Scientist: The target is a DUF86 domain-containing protein: MRIDRDRLHLLHIRDAIAKIEEYVQDTTFDEFADQGRTYDAIMLQFIVIGEAINDLSSQFKEQHAAVPWHKPVGMRNQIAHGYFDVKPDIVWQTIQENVPELKKHIEGLV

The starting nanobody, numbered sequentially, is: QVQLVESGGGLVQAGGSLRLSCAASGYTSGIRAMGWYRQAPGKERELVAGILLSYGITYYADSVKGRFTISRDNAKNTVYLQMNSLKPEDTAVYYCAANEYGSPEFGYWGQGTQVTVSS

Co-folded model of the target and the binder:
Amino acid sequence: MRIDRDRLHLLHIRDAIAKIEEYVQDTTFDEFADQGRTYDAIMLQFIVIGEAINDLSSQFKEQHAAVPWHKPVGMRNQIAHGYFDVKPDIVWQTIQENVPELKKHIEGLV
Amino acid sequence: QVQLVESGGGLVQAGGSLRLSCAASGYTSGIRAMGWYRQAPGKERELVAGILLSYGITYYADSVKGRFTISRDNAKNTVYLQMNSLKPEDTAVYYCAANEYGSPEFGYWGQGTQVTVSS
Repeated sequence: MRIDRDRLHLLHIRDAIAKIEEYVQDTTFDEFADQGRTYDAIMLQFIVIGEAINDLSSQFKEQHAAVPWHKPVGMRNQIAHGYFDVKPDIVWQTIQENVPELKKHIEGLV
Repeated sequence: QVQLVESGGGLVQAGGSLRLSCAASGYTSGIRAMGWYRQAPGKERELVAGILLSYGITYYADSVKGRFTISRDNAKNTVYLQMNSLKPEDTAVYYCAANEYGSPEFGYWGQGTQVTVSS
């Protein structure tokens, strides 16, 4: 059996999503927006997710084109290029709206 | 309470290099990010480079990307700005700044160090 690097990246994405969910479950938006330790931990997980998606093979992403791969990569790029300029409300909206969508796709693939 | 002390400024010819240092002292365990702002005469301060101390995530203004590198030594509570390929438009007072977790605005500032790049 050949080494399945795409599956390893998918597991990293799943685990990063689980960390975001764990970190946010007892956090209000106001606490999140103060940019404490939870905020930075979640921001790191978005970077992890986007990098893991970039490491997926092009063939795998083409075979699973229904997954909105561009959205988490776009969030990672915003964070990587302007970490201190990213607005907390945009990140919060991504957690509430886009992370559950990605989670559903990723769980179907692992 | 946090105190920031910059060093390493000076006069350099265009194309040259300088390395700035900023040492933090006091209650440093709560420092979240450190960075370098600069202010040229008659202009607003601008964030040039920053680093998130826990994770090492960096930021650079577009005007300095590829020429400046920020780094940290957490054991010494010190950040550095390596400035390469300096241009006359980099002439400014450079200020070290820091914030704390839970306070996103940069509230601690050094006295500033002059960098002058001659053509």

All structures and outcomes here are computed predictions, untested by experiment.

The first variant is Tyr101→Asn in the binder's CDR3, where tyrosine packs on target Gly36 and Arg37. How does predicted affinity respond?

Colleague: It falls sharply, and no reliable pose emerges. Small, polar asparagine probably cannot replace the ring's broad contact surface.

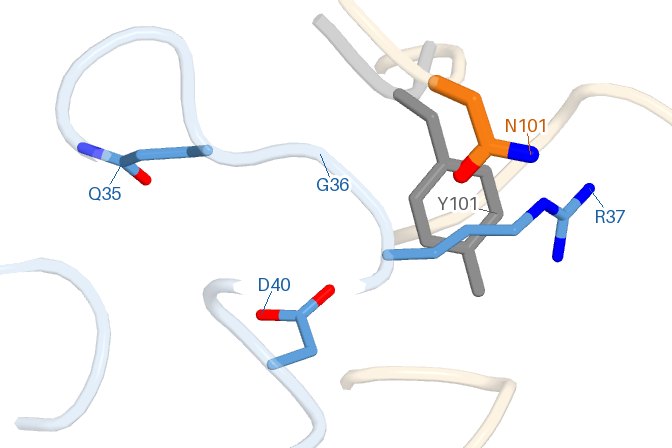
Tyr101→Asn near target Gly36 and Arg37, with the old side chain gray, the new one orange and target residues blue. Each close-up shows one of several predicted models, with close polar atoms joined by dashes; only those that persist from model to model count as bonds in the text.

Scientist: In CDR1, Arg32 hydrogen-bonds to target Gln35 and salt-bridges Asp40. Binder Ala33 rests on target Phe84, which CDR2's Gly50 grazes. Do Arg32→Tyr, Ala33→Met and Gly50→Leu compromise recognition?

Colleague: Yes, severely, in the prediction. The placement becomes uncertain. Losing the salt bridge could matter, but these edits can't be judged separately.

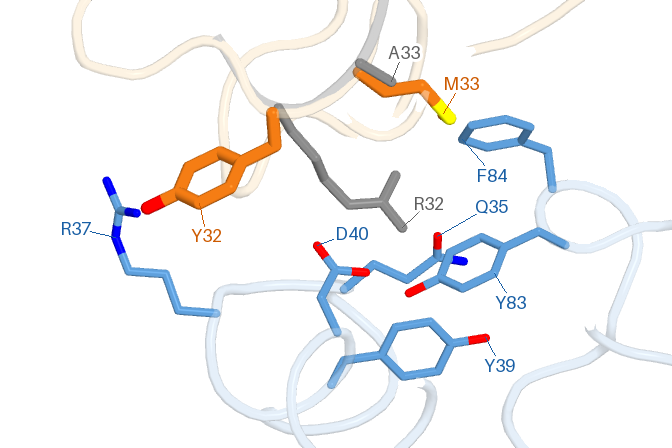
Arg32→Tyr and Ala33→Met near target Gln35, Asp40 and Phe84.

Scientist: CDR3's Pro104 lies against target Asp34 and Gln35. Does Pro104→Leu help, hurt or neither?

Colleague: It is predicted to hurt badly, leaving no dependable pose. Proline's rigid ring may steady the loop in this design.

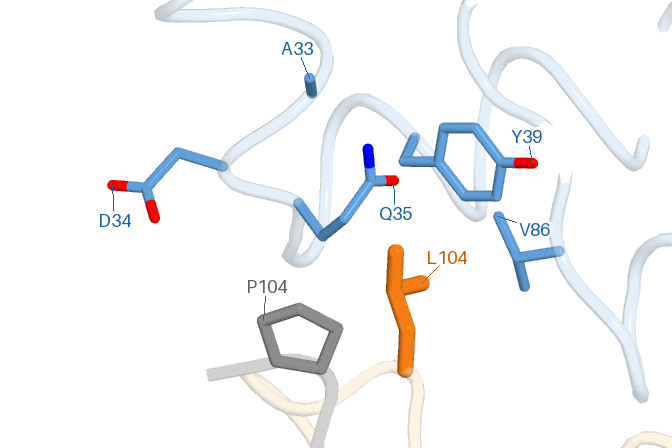
Pro104→Leu near target Asp34 and Gln35.

Scientist: CDR2's Leu52 touches target Asp40, Tyr83 and Phe84. Would Leu52→Asn bind any differently from the current lead?

Colleague: Yes, far more weakly in the model, with no settled placement. A polar amide probably suits those aromatic rings poorly.

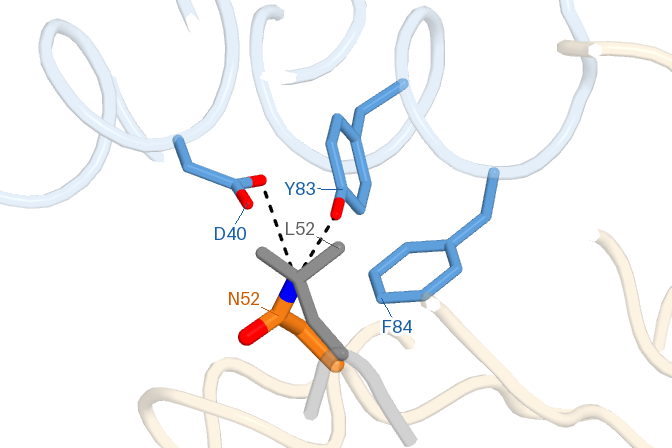
Leu52→Asn near target Asp40, Tyr83 and Phe84.

Scientist: CDR3's Gly102 makes a backbone hydrogen bond with target Gln35. Does Gly102→Lys, with Leu52→Pro at the aromatic patch, improve complementarity?

Colleague: No, predicted binding is much worse and the pose is unresolved. Proline might distort CDR2, or lysine might crowd the backbone contact.

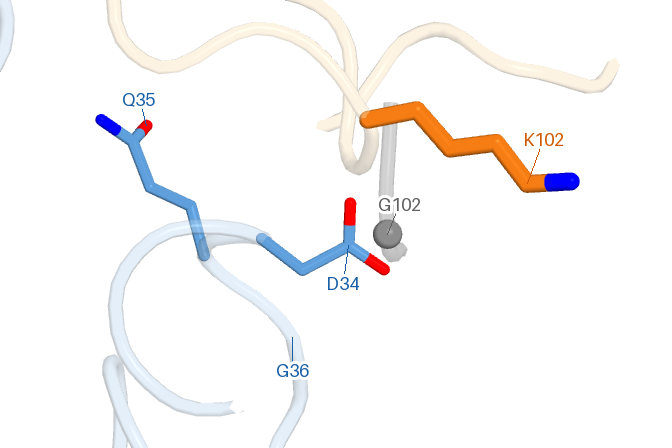
Gly102→Lys near target Asp34, Gln35 and Gly36.

Scientist: CDR2's Tyr55 lies along target Asp40, Ala41 and Leu44. What does Tyr55→Phe do to affinity alongside Arg32→His and Gly102→Pro, which replace both Gln35 hydrogen-bond partners?

Colleague: Predicted affinity drops steeply, without a credible pose. Histidine is shorter than arginine and mostly uncharged, and proline lacks a backbone NH. Either could contribute.

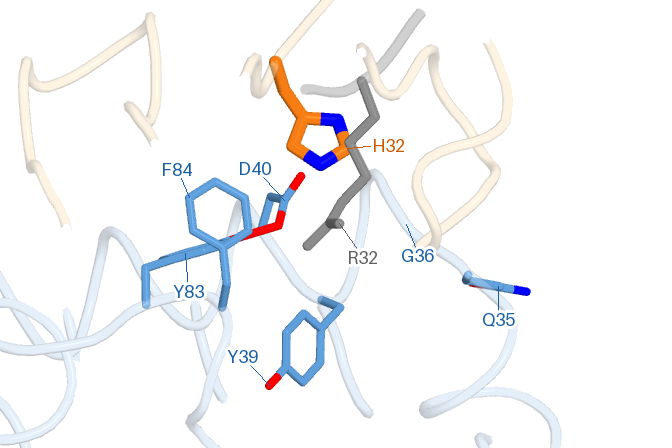
Arg32→His near target Gln35 and Asp40.

Scientist: CDR3's Gly107 has no consistent target contact. Does Gly107→Ser impair recognition?

Colleague: No, predicted recognition is about the same. Serine also stays clear of the target, and the starting design remains the current lead.

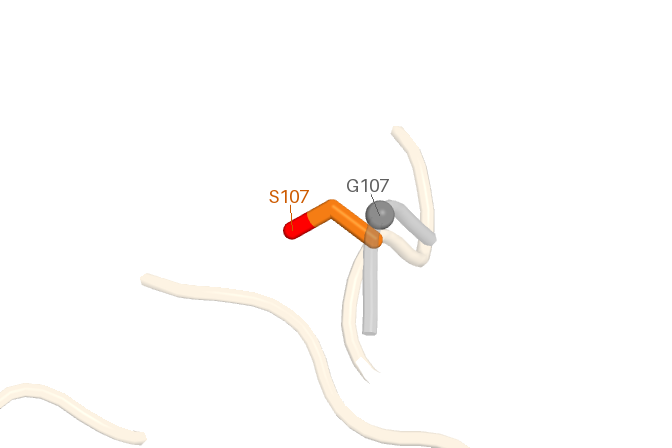
Gly107→Ser, with no target residue close enough to draw.

Scientist: How would you rate Gly50→Ala, where the binder just brushes target Phe84?

Colleague: It helps in the prediction and becomes the current lead. The added methyl packs on Phe84, probably filling a gap. Binder Gly102 gains a backbone hydrogen bond with target Asp34, while Tyr59 leaves target Gly82.

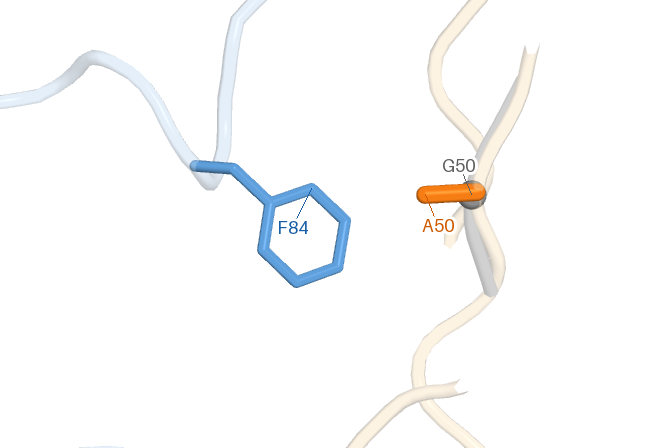
Gly50→Ala beside target Phe84.

Scientist: Binder Pro104 now rests on target Gln35. Would Pro104→Thr change binding?

Colleague: Yes, it is predicted to be far weaker, with no trustworthy pose. As with leucine, the loop may miss proline's restraint in this setting.

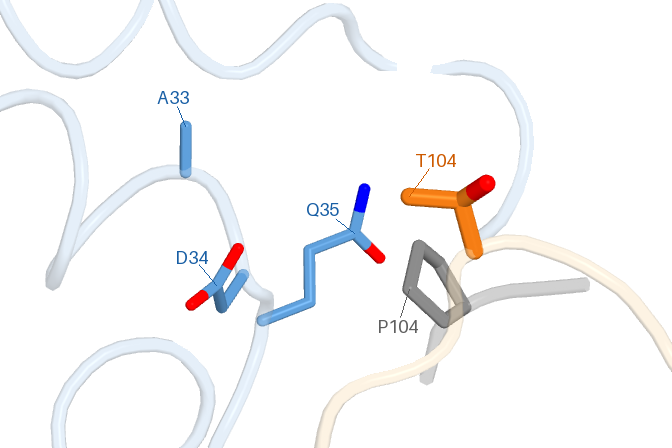
Pro104→Thr near target Asp34 and Gln35.

Scientist: Combine Pro104→Thr with Ala50→Tyr, against target Phe84, and Gly30→Ser, at a CDR1 position without lasting contact. Is the fit better?

Colleague: Yes, predicted binding improves, and all three edits carry forward. Tyr50 packs on target Tyr83 and Phe84 and hydrogen-bonds to Tyr83's backbone. Thr104 touches Gln35, and Ser30 stays free. Binder Asn99 and Phe106 now reach Phe84, while Tyr59 leaves it and Leu52 leaves Asp40. Tyr50's contacts may offset the threonine that hurt alone, though its contribution isn't isolated.

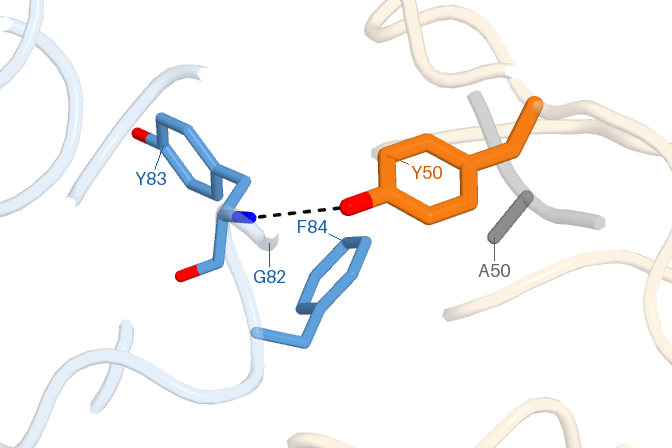
Ala50→Tyr near target Tyr83 and Phe84.

Scientist: Binder Arg32 still holds target Gln35 and Asp40, and Tyr55 covers Asp40, Ala41 and Leu44. How do Arg32→Asn and Tyr55→Trp affect affinity?

Colleague: Computed affinity plunges, and the placement is unreliable. Asparagine cannot form the salt bridge, and tryptophan may be too bulky against that helix.

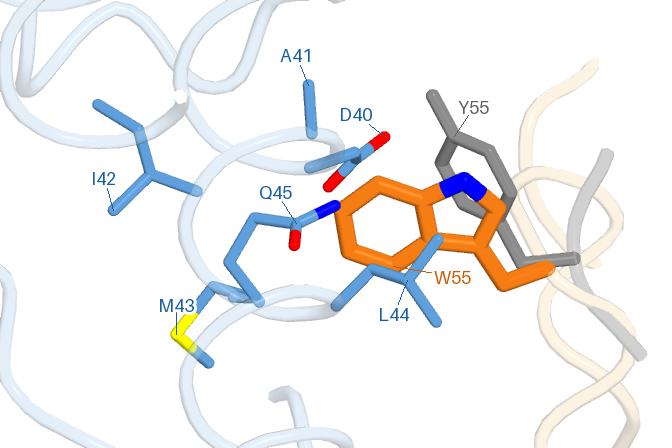
Tyr55→Trp near target Asp40, Ala41 and Leu44.

Scientist: Take Arg32→Ser and Tyr55→Asp at those same sites, plus Thr104→Lys against target Gln35. Does recognition suffer?

Colleague: Yes, the model has it suffering greatly, with no clear pose. Removing a positive charge and adding a negative one near target Asp40 may be unfavorable, although lysine could also contribute.

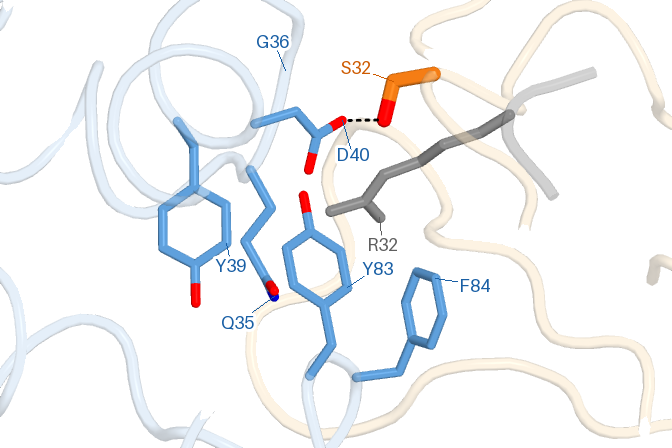
Arg32→Ser near target Gln35 and Asp40.

Scientist: In CDR3, Tyr101 covers target Gly36 and Arg37, and Ser103 skims Gln35. Are Tyr101→Glu and Ser103→Asn helpful, harmful or neutral?

Colleague: Very harmful, as predicted, and no convincing pose forms. Glutamate could in principle pair with Arg37, but the earlier asparagine result suggests that ring packing matters more.

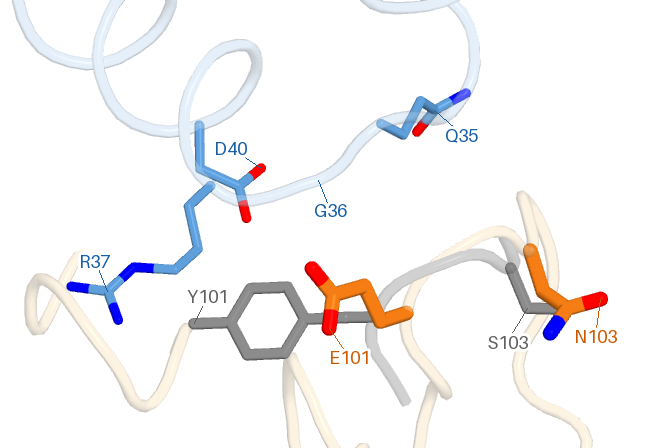
Tyr101→Glu and Ser103→Asn near target Gln35, Gly36 and Arg37.

Scientist: CDR2's Ile57 touches target Ile47 and Tyr83. Would Ile57→Val, with Arg32→His and Tyr55→Trp around target Asp40, alter binding?

Colleague: Yes, it is expected to be much weaker, and the pose is indeterminate. Arginine's loss is again a suspect, as are tryptophan's bulk and valine's shorter reach.

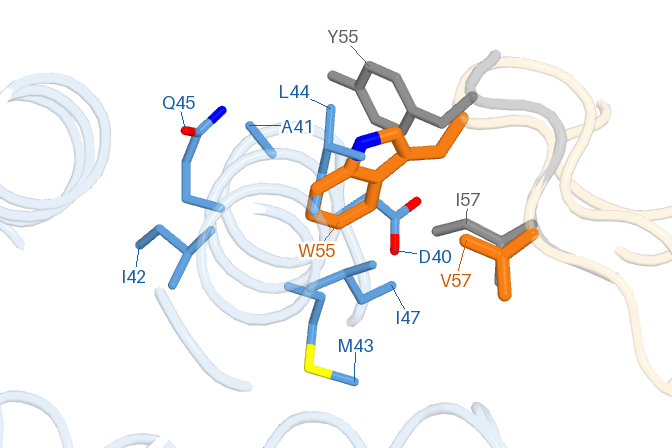
Tyr55→Trp and Ile57→Val near target Asp40, Leu44 and Ile47.

Scientist: CDR2's Tyr59 now contacts target His81, and CDR3's Phe106 contacts Phe84. Do Tyr59→Arg and Phe106→Ile improve complementarity?

Colleague: No, modelled binding worsens greatly. Arg59 packs on target Phe84 and salt-bridges Asp85, and Leu52 regains Asp40, but Ile106 makes no stable contact. Binder Tyr50 loses its hydrogen bond, Ala33 its Phe84 contact and Arg32 its packing on Gln35. Those losses apparently outweigh the new salt bridge.

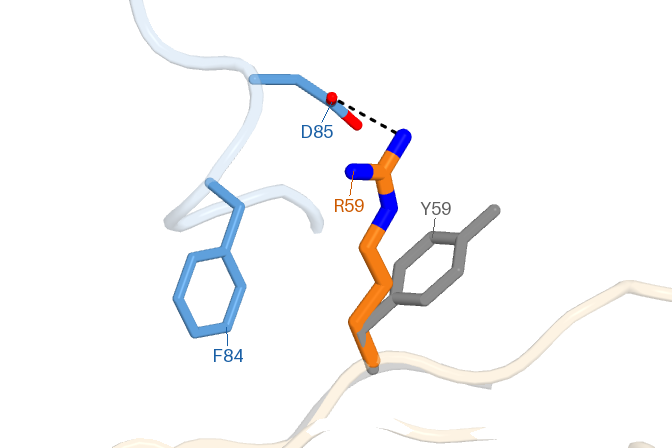
Tyr59→Arg near target Phe84 and Asp85.

Scientist: Consider Tyr55→Ser, along target Asp40, Ala41 and Leu44, with Asn99→Met, where CDR3 meets Phe84. What happens to affinity?

Colleague: Predicted affinity rises substantially, making this the current lead. Ser55 touches only Leu44, and Met99 packs on Phe84. Binder Arg32 adds packing on Asp40 and Phe84, Ile57 shifts from Ile47 to Leu44, and Phe106 leaves Phe84. Serine may relieve crowding, and hydrophobic methionine may suit the ring better, but neither edit is tested alone.

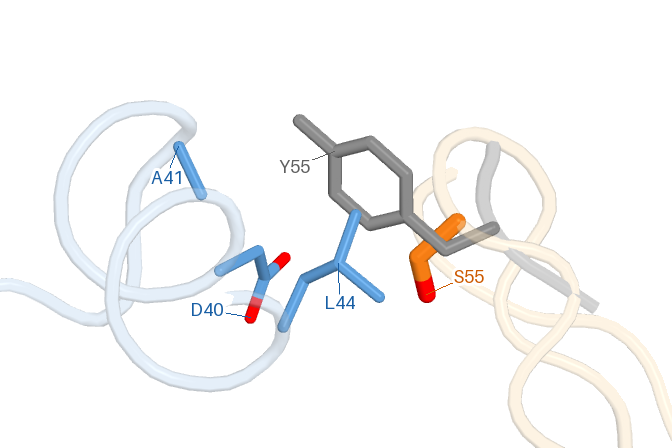
Tyr55→Ser near target Asp40, Ala41 and Leu44.

Scientist: Does Tyr101→Phe, over target Gly36 and Arg37, compromise recognition?

Colleague: No, predicted recognition is essentially unaffected, so the current lead stays. Phenylalanine keeps both contacts, and binder Ile57 regains target Ile47. The hydroxyl appears dispensable.

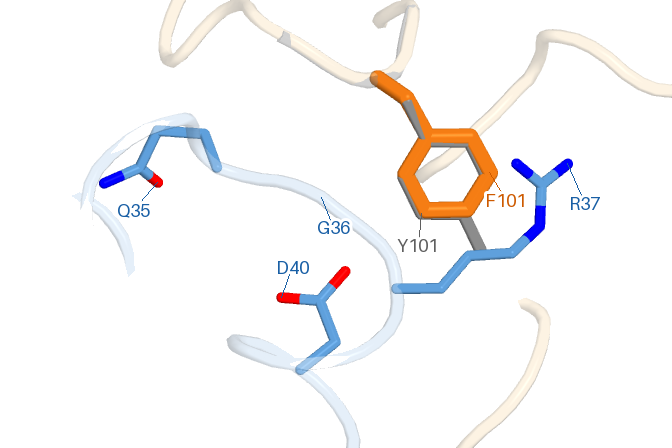
Tyr101→Phe near target Gly36 and Arg37.

Scientist: Which design is best overall?

Colleague: The one carrying Gly30→Ser, Gly50→Tyr, Tyr55→Ser, Asn99→Met and Pro104→Thr. It is predicted to bind far better than the start, with a confidently modelled interface: QVQLVESGGGLVQAGGSLRLSCAASGYTSSIRAMGWYRQAPGKERELVAYILLSSGITYYADSVKGRFTISRDNAKNTVYLQMNSLKPEDTAVYYCAAMEYGSTEFGYWGQGTQVTVSS

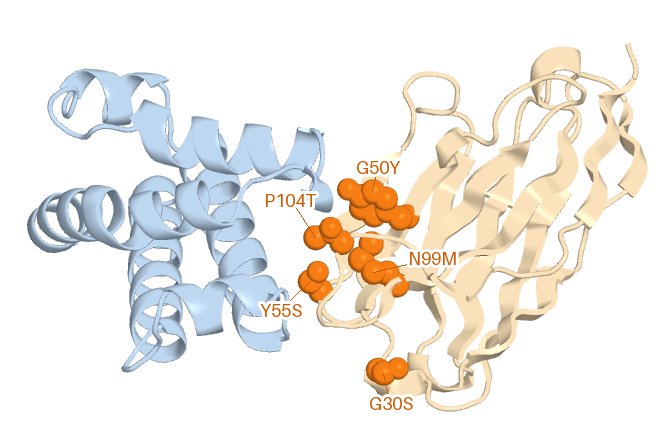
The whole final complex, with the target pale blue, the binder pale orange and side chains differing from the start as orange spheres.

Scientist: So what does this target want from a binder?

Colleague: The predictions favor largely hydrophobic packing around target Tyr83 and Phe84, from binder Ala33, Tyr50, Leu52, Ile57 and Met99, with Tyr50 adding a hydrogen bond. They favor Arg32 against target Gln35 and Asp40. Every variant replacing it fares far worse, though always with other edits. Binder position 101 suits an aromatic ring over Gly36 and Arg37, while Gly102 supplies a backbone hydrogen bond to Gln35. A small serine at 55 works beside target Leu44, at least with Met99.

The predictions disfavor polar replacements at binder positions 52 and 101 and, less certainly, tryptophan at 55. Replacing Pro104 alone is costly, and threonine is tolerated there only in the company of Tyr50 and Ser30.